A binder for this site on RecR, a recombination protein from Rhodopirellula baltica, faced a problem of mixed chemistry. Exposed aliphatic side chains, prolines and a tyrosine lay among acidic and amide groups, so covering the hydrophobic surface risked taking water away from polar atoms. All structures and outcomes described here were computed, and none was measured in an assay.

Target sequence: MSGHAGAVSDLVDQLSKLPGIGRKSAERLAFHLLRVHEDEALALASAIRRVRTDVRYCSVCYNLSETELCRICSDPKRDATRLCVVEQPRDLLSLDASGVYSGLYHVLLGRIAPLDGITPDQLTIDSLVERVRTGNFSEIIMATNPTVEGDGTSLYLSNLMQEFPVEITRLARGITSGSVLEYANREIIADALTGRQRL

Starting minibinder: MSNIKELTIRAKDEDGKPVAVIYVGKDEAEDKYIIMMFFQEDKGKKPSDPEQKKVTEEELEEIIEDIKKNAKKLGIKIEE

Predicted structure:
């Protein structure tokens, strides 16, 4: 039985479920939240609530957004003839933070990985294909992560769209195999975009 | 086979119509190969879900040999 009040015990239990947070760390965080000014503690609770209630997927590209269209899809200065395909919203953030890409994005929300139970119908692939079929894109840049599944997903998509009047390219090998785009620095991302190769 | 890093196999029927694409890559972390198989279906049919296997090098060699044997029996051409 815990020696803590029920509410404190519940908080410790919930924090312990977070990746990288053990019970000792969860206890430290819980007692910190008990100790700080109420406004500060409740701001954390409010932030957690807002993430779960106000964040949605962009209706066009499936980037994270608080509005129907994300900031990129609603930006008229973007090059609407280029589309960069990524696995997750965080990959989009990393690529866009580099400052060297001015086109649009499409977020798959994963990759094809049947061993993990992830099939194409669970991803935004149908929306991507229809968006490219009906749009005016001249180039589709495959920026899935450099893993076997990411490469396989890009190959699958390339085959689905091979008859479309678009050039399909893949990021160059400047990004280390097995890396997540999220952690690549700006210089590495810029080199991969500049050296992209036709699929 | 021991030096395979990536391999793409494109299977086509006798008319040149795509039947399947098999992508093989090496998982360096586990010293194994990952095989991804993408199937094409006739017009109007729902395509089969992709398949994935994680195999040893020896198993990969057996699978590739079986693919070549079955393709010959079914009149399917293999392109690498």
């Amino acid at each position: 039985m815990s020696g803590h009040a029920g509410a404190v015990s519940d908080l410790v239990d919930q924090l312990s479920k977070l990746p990288g947070i053990g019970r000792k760390s969860a206890e430290r965080l819980a007692f910190h939240l008990l100790r700080v000014h109420e406004d500060e503690a409740l701001a954390l609770a409010s932030a957690i609530r807002r993430v779960r209630t106000d964040v949605r997927y962009c209706s066009v590209c499936y980037n994270l957004s608080e509005t129907e269209l994300c900031r990129i899809c609603s930006d008229p200065k973007r090059d609407a003839t280029r589309l960069c395909v990524v696995e997750q919203p965080r990959d989009l953030l990393s690529l866009d933070a580099s400052g060297v890409y001015s086109g649009l994005y499409h977020v798959l929300l994963g990759r094809i990985a049947p061993l993990d139970g992830i099939t194409p119908d669970q991803l935004t692939i149908d929306s991507l294909v229809e968006r490219v079929r009906t749009g005016n894109f001249s180039e589709i840049i495959m920026a899935t992560n450099p893993t076997v599944e990411g490469d396989g997903t890009s190959l699958y998509l390339s085959n689905l769209m091979q008859e479309f009047p678009v050039e399909i390219t893949r990021l160059a090998r400047g990004i280390t195999s097995g890396s997540v785009l999220e952690y690549a620095n700006r210089e590495i991302i810029a080199d991969a975009l500049t050296g992209r190769q036709r699929l | 086979m021991s030096n395979i890093k990536e391999l793409t196999i494109r299977a086509k029927d006798e008319d040149g119509k795509p039947v399947a694409v098999i992508y093989v890559g090496k998982d360096e972390a586990e010293d194994k190969y990952i095989i991804m198989m993408f199937f094409q279906e006739d017009k109007g049919k729902k395509p089969s879900d992709p398949e994935q296997k994680k195999v040893t090098e020896e198993e990969l060699e057996e699978i590739i040999e079986d693919i070549k044997k079955n393709a010959k029996k079914l009149g399917i051409k293999i392109e690498e």

The binder had 80 residues, so every residue numbered above 100 here belongs to the target. Its strands lay across the target helix bearing V148, D151, G152, L155 and Y156, and reached a neighbouring patch formed by I112, P114 and L115. The starting design served as the first running best.

## Candidate 1

The mutations were R10N, G25R and D49E. R10 had hydrogen-bonded to target N159, G25 had grazed V148, and D49 had rested on T119. The candidate scored level with the start and was set aside. R25 formed a salt bridge with D151 and hydrogen bonds to S177 and the P146 backbone, while N10 lost N159 and E49 stayed on T119. Gain and loss may have cancelled.

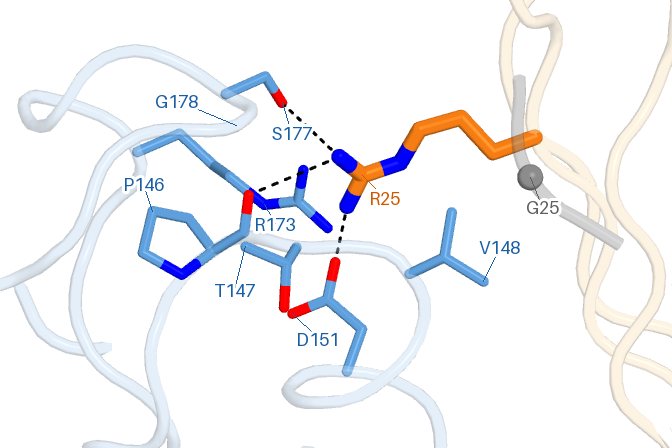
G25R near P146, D151 and S177, with the old side chain gray, the new one orange and target residues blue. Only one of the repeated predictions is pictured each time, with dashes for its possible hydrogen bonds; the text counts only contacts that most of the models share.

## Candidate 2

E6W, Y23P and I34V came together. E6 had sat near the like charge of target D151, Y23 had covered V148, D151 and L155, and I34 had touched V148. This design scored below the running best. W6 reached P146 through V148 and R173, and V34 kept V148, but P23 hardly met the helix. Proline lacks a backbone NH, so it may have disturbed the strand as well as removing the aromatic surface.

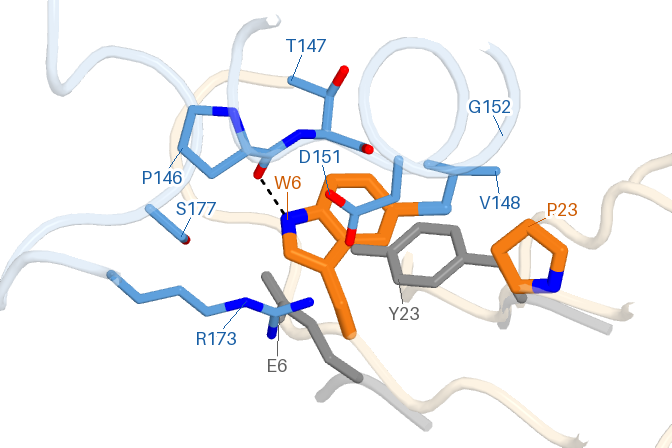
E6W and Y23P near target P146, V148, D151 and R173, with the old binder laid onto the new pose.

## Candidate 3

E6R reversed the charge beside target D151. Q52W replaced a glutamine that had contacted A113 through L115 and hydrogen-bonded to E149 and the L115 backbone. The pair scored far below the running best. R6 made a salt bridge with D151, but W52 lay against I112, P114, V148 and E149 without either hydrogen bond. Binder M36 lost its original partners, suggesting that the indole crowded it out.

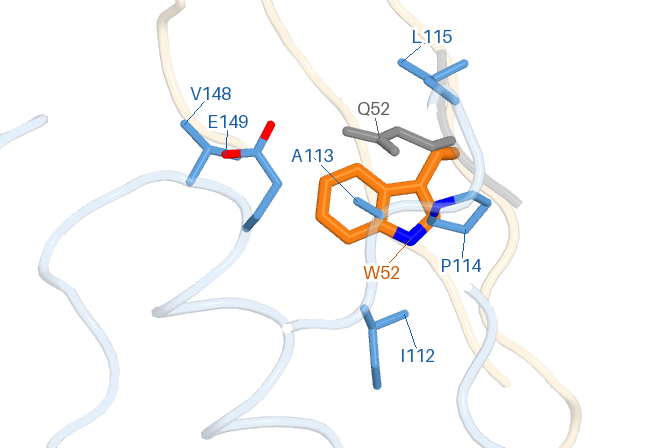
Q52W among target I112, P114, L115, V148 and E149.

## Candidate 4

M36F and F38H altered one strand, where M36 had touched target I112, V148 and E149, and F38 had covered G152 and Y156. The result scored below the running best. F36 met I112 and G152, while H38 kept Y156 and hydrogen-bonded to N159. A smaller, more polar ring at 38 may have suited this surface less well, though the two effects were not separated.

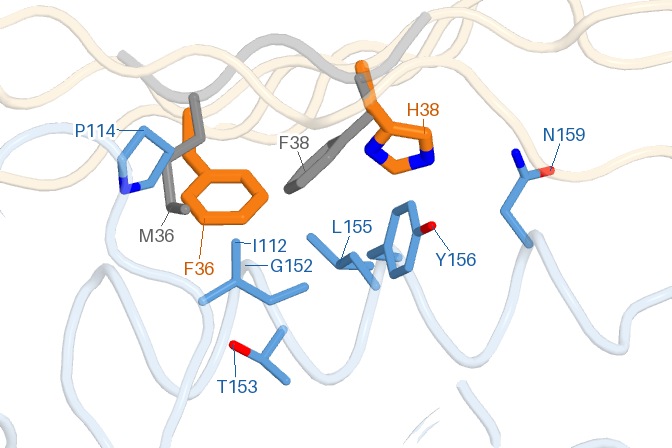
M36F and F38H facing target I112, G152, Y156 and N159.

## Candidate 5

G25R, at the glycine beside target V148, was paired with Q52L, at the glutamine bonded to E149 and L115. They scored about the same as the start, which remained the running best. R25 engaged D151 and the backbone of P146 and T147, whereas L52 lay on P114 and L115 with no hydrogen bonds. Polar contacts gained in one place perhaps offset those lost in the other.

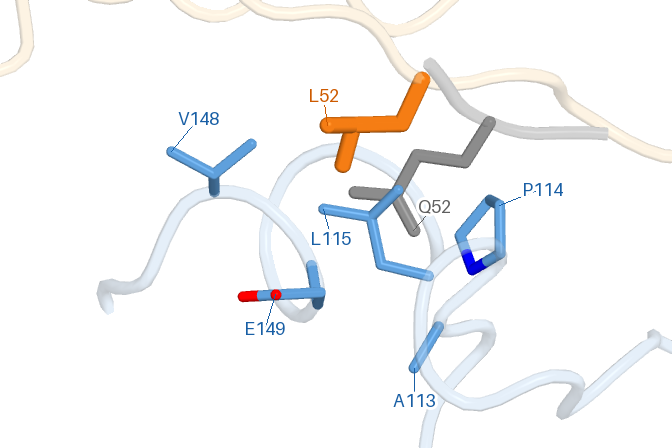
Q52L beside target P114, L115 and E149.

## Candidate 6

F38H, D49H and Q52M changed residues that had contacted target G152 and Y156, T119, and the patch around P114, respectively. The candidate scored far below the running best. No reliable binding arrangement emerged, so contacts could not explain the drop or single out a mutation.

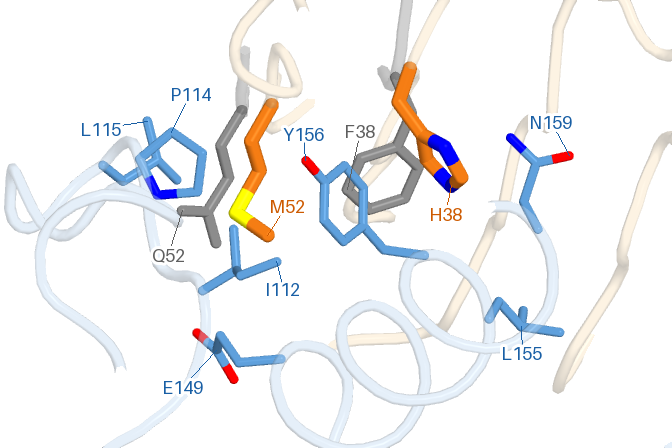
Q52M and F38H with target P114, L115, E149 and Y156.

## Candidate 7

G25R, I34A and M36F all lay around target V148, which G25 had skimmed and both I34 and M36 had contacted. The combination scored above the start and became the running best. R25 paired with D151 and bonded to the P146 and T147 backbone, A34 still touched V148, and F36 spanned I112, P114, E149 and G152. Neither G25R nor M36F had brought a gain in its earlier company. The small alanine may have made room for them, and retaining F38 may also have mattered.

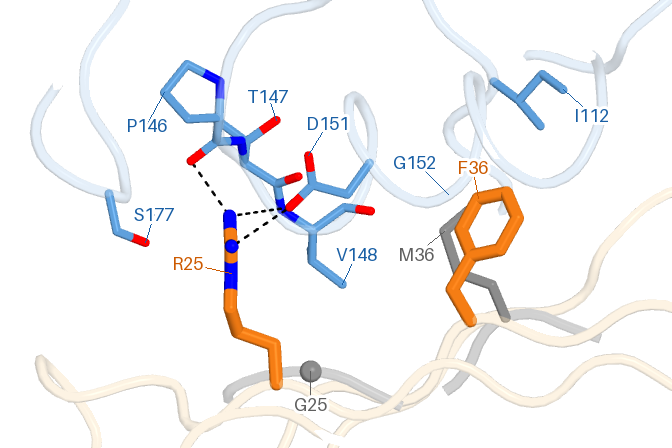
M36F and G25R with target I112, P146, T147, D151 and G152.

## Candidate 8

T8W, F36N and Q40S replaced a threonine on target L155, the phenylalanine between I112 and G152, and a glutamine at the fringe of N159. This set scored far below the running best, and the binder could not be placed with confidence. Putting a small amide where a central hydrophobic ring had been was a plausible cause, as was the bulk of W8.

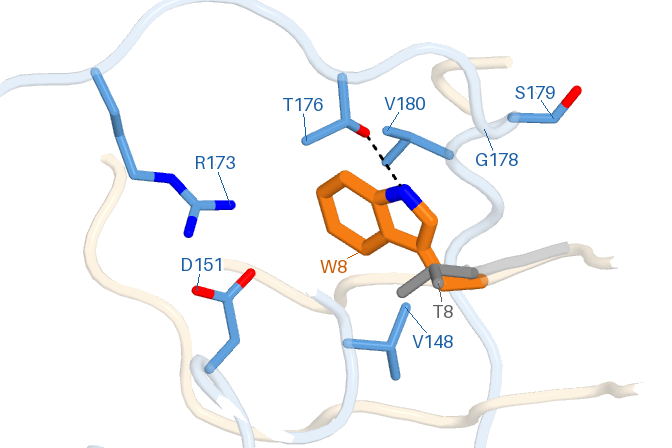
T8W near target V148, D151 and R173, with the old binder laid onto the new pose.

## Candidate 9

The mutations were E6Y and E51F. In the running best, E6 had formed a salt bridge with target R173, and E51 had only brushed P114. The candidate scored on a par with it and was not kept. Y6 hydrogen-bonded to R173, apparently a fair exchange for the salt bridge, and F51 found little to cover.

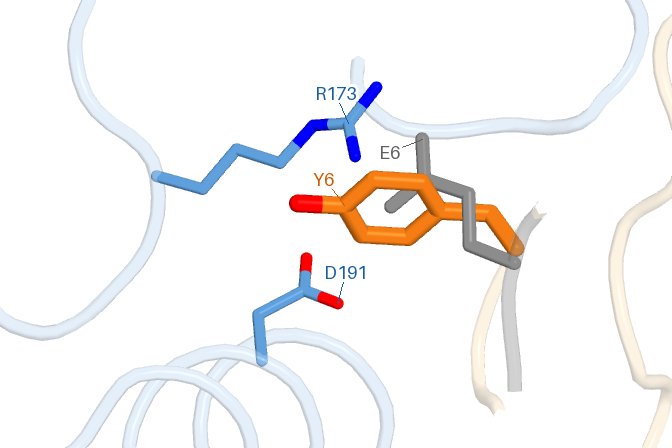
E6Y with target R173 and D191, the old binder overlaid on the new pose.

## Candidate 10

R25Q replaced the arginine that had held target D151 and the nearby backbone, and A29E changed a loop residue with no lasting contact. Together they scored slightly below the running best. The binder adopted a different pose, with Q25 on L115. Shorter and uncharged, glutamine could not reproduce the salt bridge, which may have helped set the orientation.

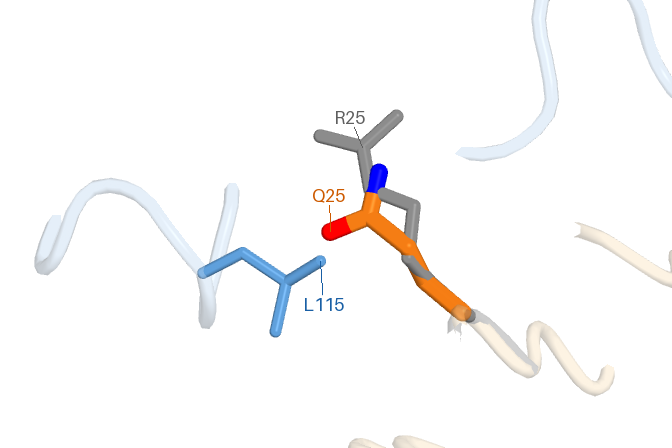
R25Q beside target L115, with the old binder laid onto the new pose.

## Candidate 11

Y23I, A34L and F38S were combined. Y23 had hydrogen-bonded to target D151 and touched L155, A34 had met V148, and F38 had covered L155, Y156 and N159. The design scored below the running best. I23 and L34 kept contact with the helix, but S38 scarcely reached Y156, and binder R25 lost its salt bridge. Removing both aromatic rings probably left the helix poorly covered.

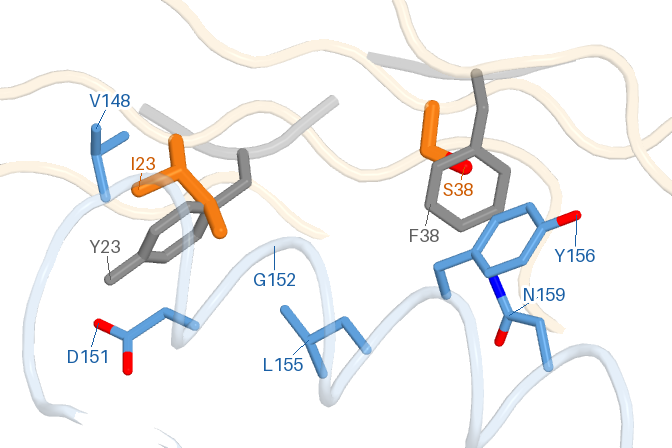
Y23I and F38S facing target D151, L155, Y156 and N159.

## Candidate 12

E51T, Q52L and L60A were tried together. E51 had brushed target P114, Q52 had contacted P114 and L115 while hydrogen-bonding to E149, and L60 had no steady target partner. Scoring slightly above candidate 7, this became the running best. L52 kept the same neighbours without the hydrogen bond, T51 stayed marginal, A60 made no contact, and binder K54 gained L115. Leucine plausibly suited the nonpolar patch, but the gain could not be assigned to it alone.

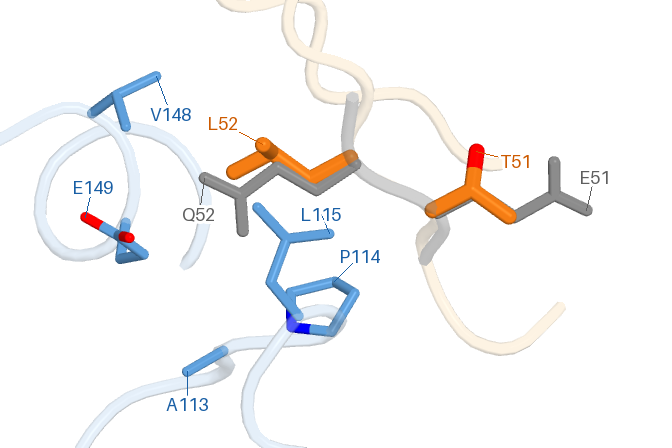
Q52L and E51T near target P114, L115 and E149.

## Candidate 13

Q40M replaced a glutamine that by now hydrogen-bonded to target N159, and E57K reversed a charge on the binder helix, off the interface. The pair scored slightly above the running best and was carried forward. M40 lay against N159 and the backbone of binder G44 bonded to Q162, although K46 lost a salt bridge with D126. Either local packing or the altered overall charge could have contributed.

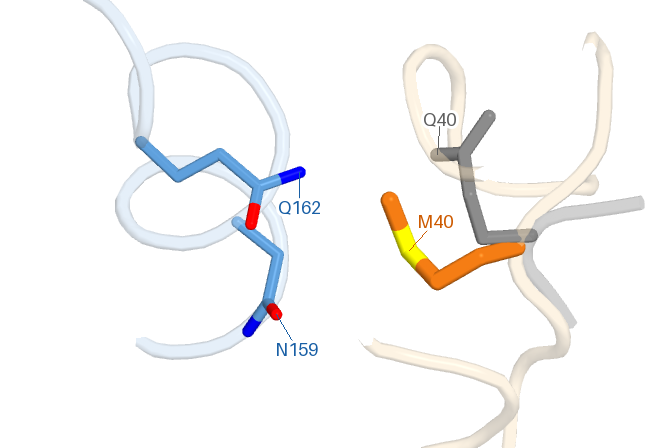
Q40M beside target N159 and Q162.

## Candidate 14

The mutations were V21T, P50F and K54W. V21 had lightly touched target L155 and N159, P50 had nestled among I112, P120 and Y156, and K54 had rested on L115. They scored below the running best. T21 bonded to N159, F50 kept the proline's partners, and W54 moved to V148, while the M40 and G44 contacts disappeared. The larger rings may have shifted the binder, or its loop may have needed proline's rigidity.

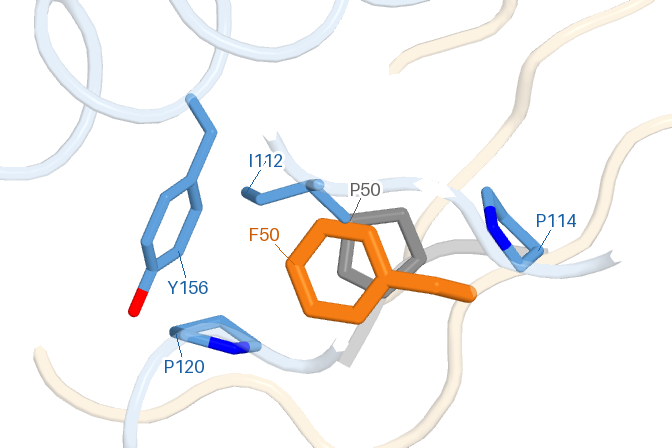
P50F among target I112, P114, P120 and Y156.

## Candidate 15

Y23N, F38I and D49L replaced the tyrosine on target V148, D151 and L155, the phenylalanine on L155, Y156 and N159, and an aspartate on P120. This candidate scored far below the running best. N23 retained only L155, I38 lost N159, and L49 touched T119. As in candidate 11, smaller side chains seemed unable to stand in for the two rings.

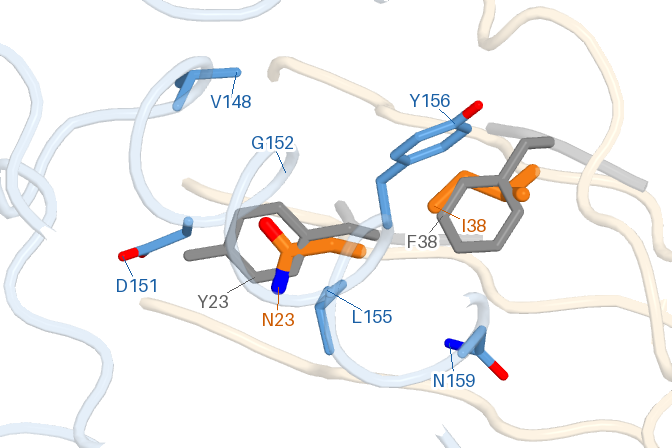
F38I and Y23N facing target V148, D151, L155, Y156 and N159.

## Candidate 16

L52Q restored glutamine where leucine had contacted target P114, L115 and E149, while I67A and E79K changed residues outside the interface. The design scored even with the running best, which was retained. Q52 recovered its hydrogen bond to E149, but binder K54 left L115. The cost of desolvating an amide may have consumed what that bond offered.

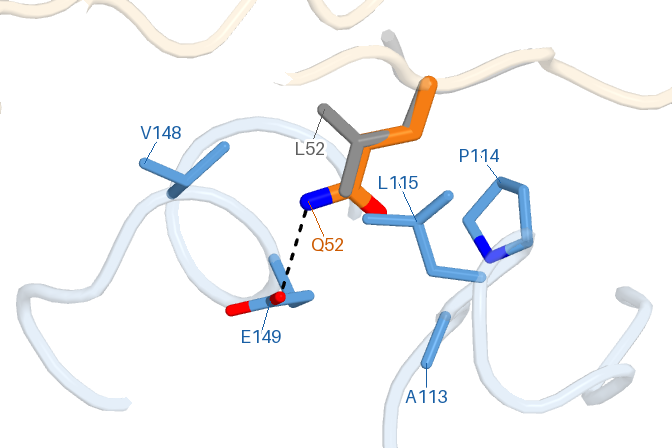
L52Q beside target P114, L115 and E149.

## Candidate 17

R25V, T51E and L52Q changed the arginine paired with target D151 and two residues beside P114. The result scored about the same as the running best and was not adopted. V25 touched only V148, E51 stayed peripheral, and Q52 bonded to E149. The arginine's polar network thus appeared dispensable here, perhaps because valine packing and added contacts from binder V21 and F36 compensated.

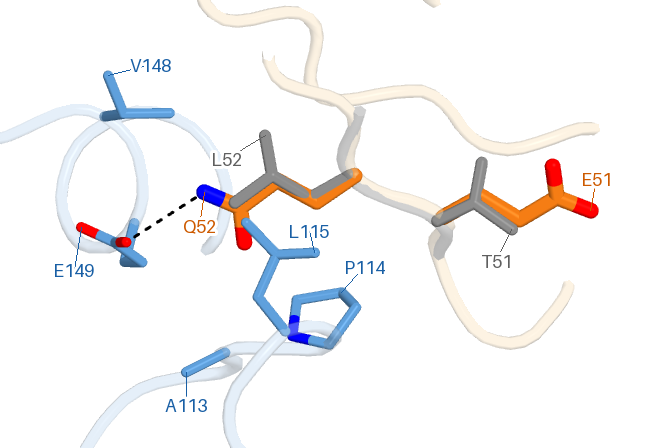
L52Q and T51E near target P114, L115 and E149.

## Candidate 18

L74E and E79N altered residues that had no steady contact with the target. The candidate scored level with the running best and was set aside. Neither new side chain engaged RecR, which probably explained the indifference.

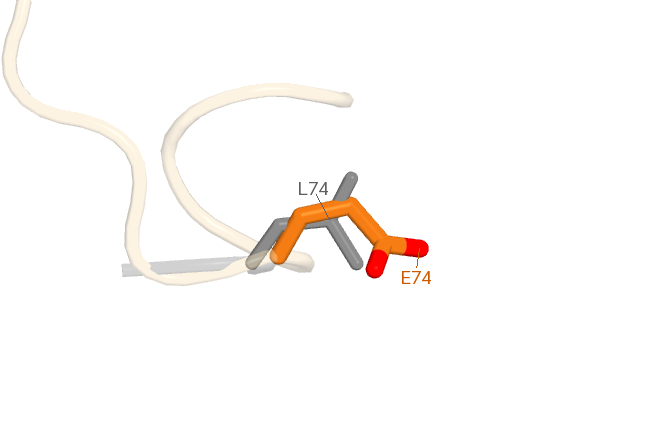
L74E, with no target residue near enough to draw.

## Candidate 19

K26Y, K68R and E79K also changed positions without a lasting target partner. They scored much like the running best, which stayed in place. The new residues remained off the interface, and contacts gained elsewhere, from binder Y23 to R173 and L52 to V148, brought no evident benefit.

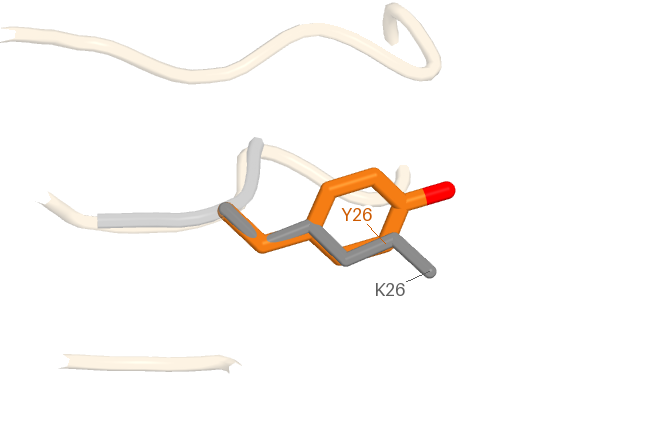
K26Y, with no target residue near enough to draw.

## What the predictions favored

Candidate 13 was the overall best, carrying G25R, I34A, M36F, Q40M, E51T, Q52L, E57K and L60A. It scored far above the start, with a confidently predicted interface.

Final sequence: MSNIKELTIRAKDEDGKPVAVIYVRKDEAEDKYAIFMFFMEDKGKKPSDPTLKKVTKEEAEEIIEDIKKNAKKLGIKIEE

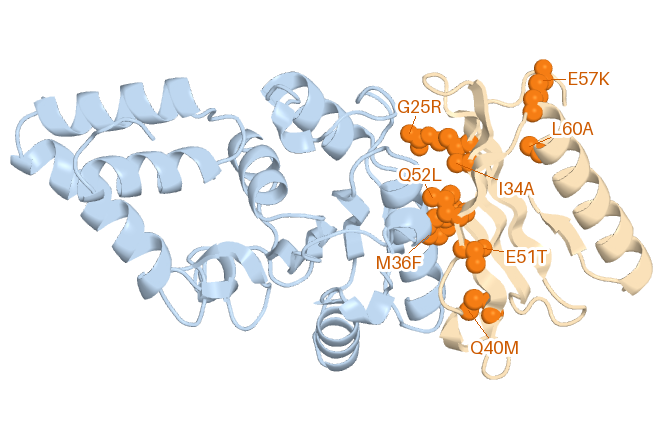
The final complex, with the target pale blue, the binder pale orange and side chains that differ from the start as orange spheres.

The predictions favored an aromatic binder face across the target helix, with Y23 on V148, D151 and L155, F36 on I112 and G152, and F38 on L155, Y156 and N159. The clearest gain combined F36 with a small A34 and with R25, which paired with target D151, although a design with valine at 25 did about as well. At the edges, the best design placed P50 among I112, P120 and Y156, and M40 on N159. Position 52 accepted leucine or glutamine against P114 and L115.

The predictions disfavored designs that replaced the rings at 23, 36 or 38 with smaller or more polar residues, or that put bulky aromatics at 8, 50, 52 or 54, though each such mutation came with others. An added hydrogen bond or salt bridge did not rescue designs that disturbed the central packing.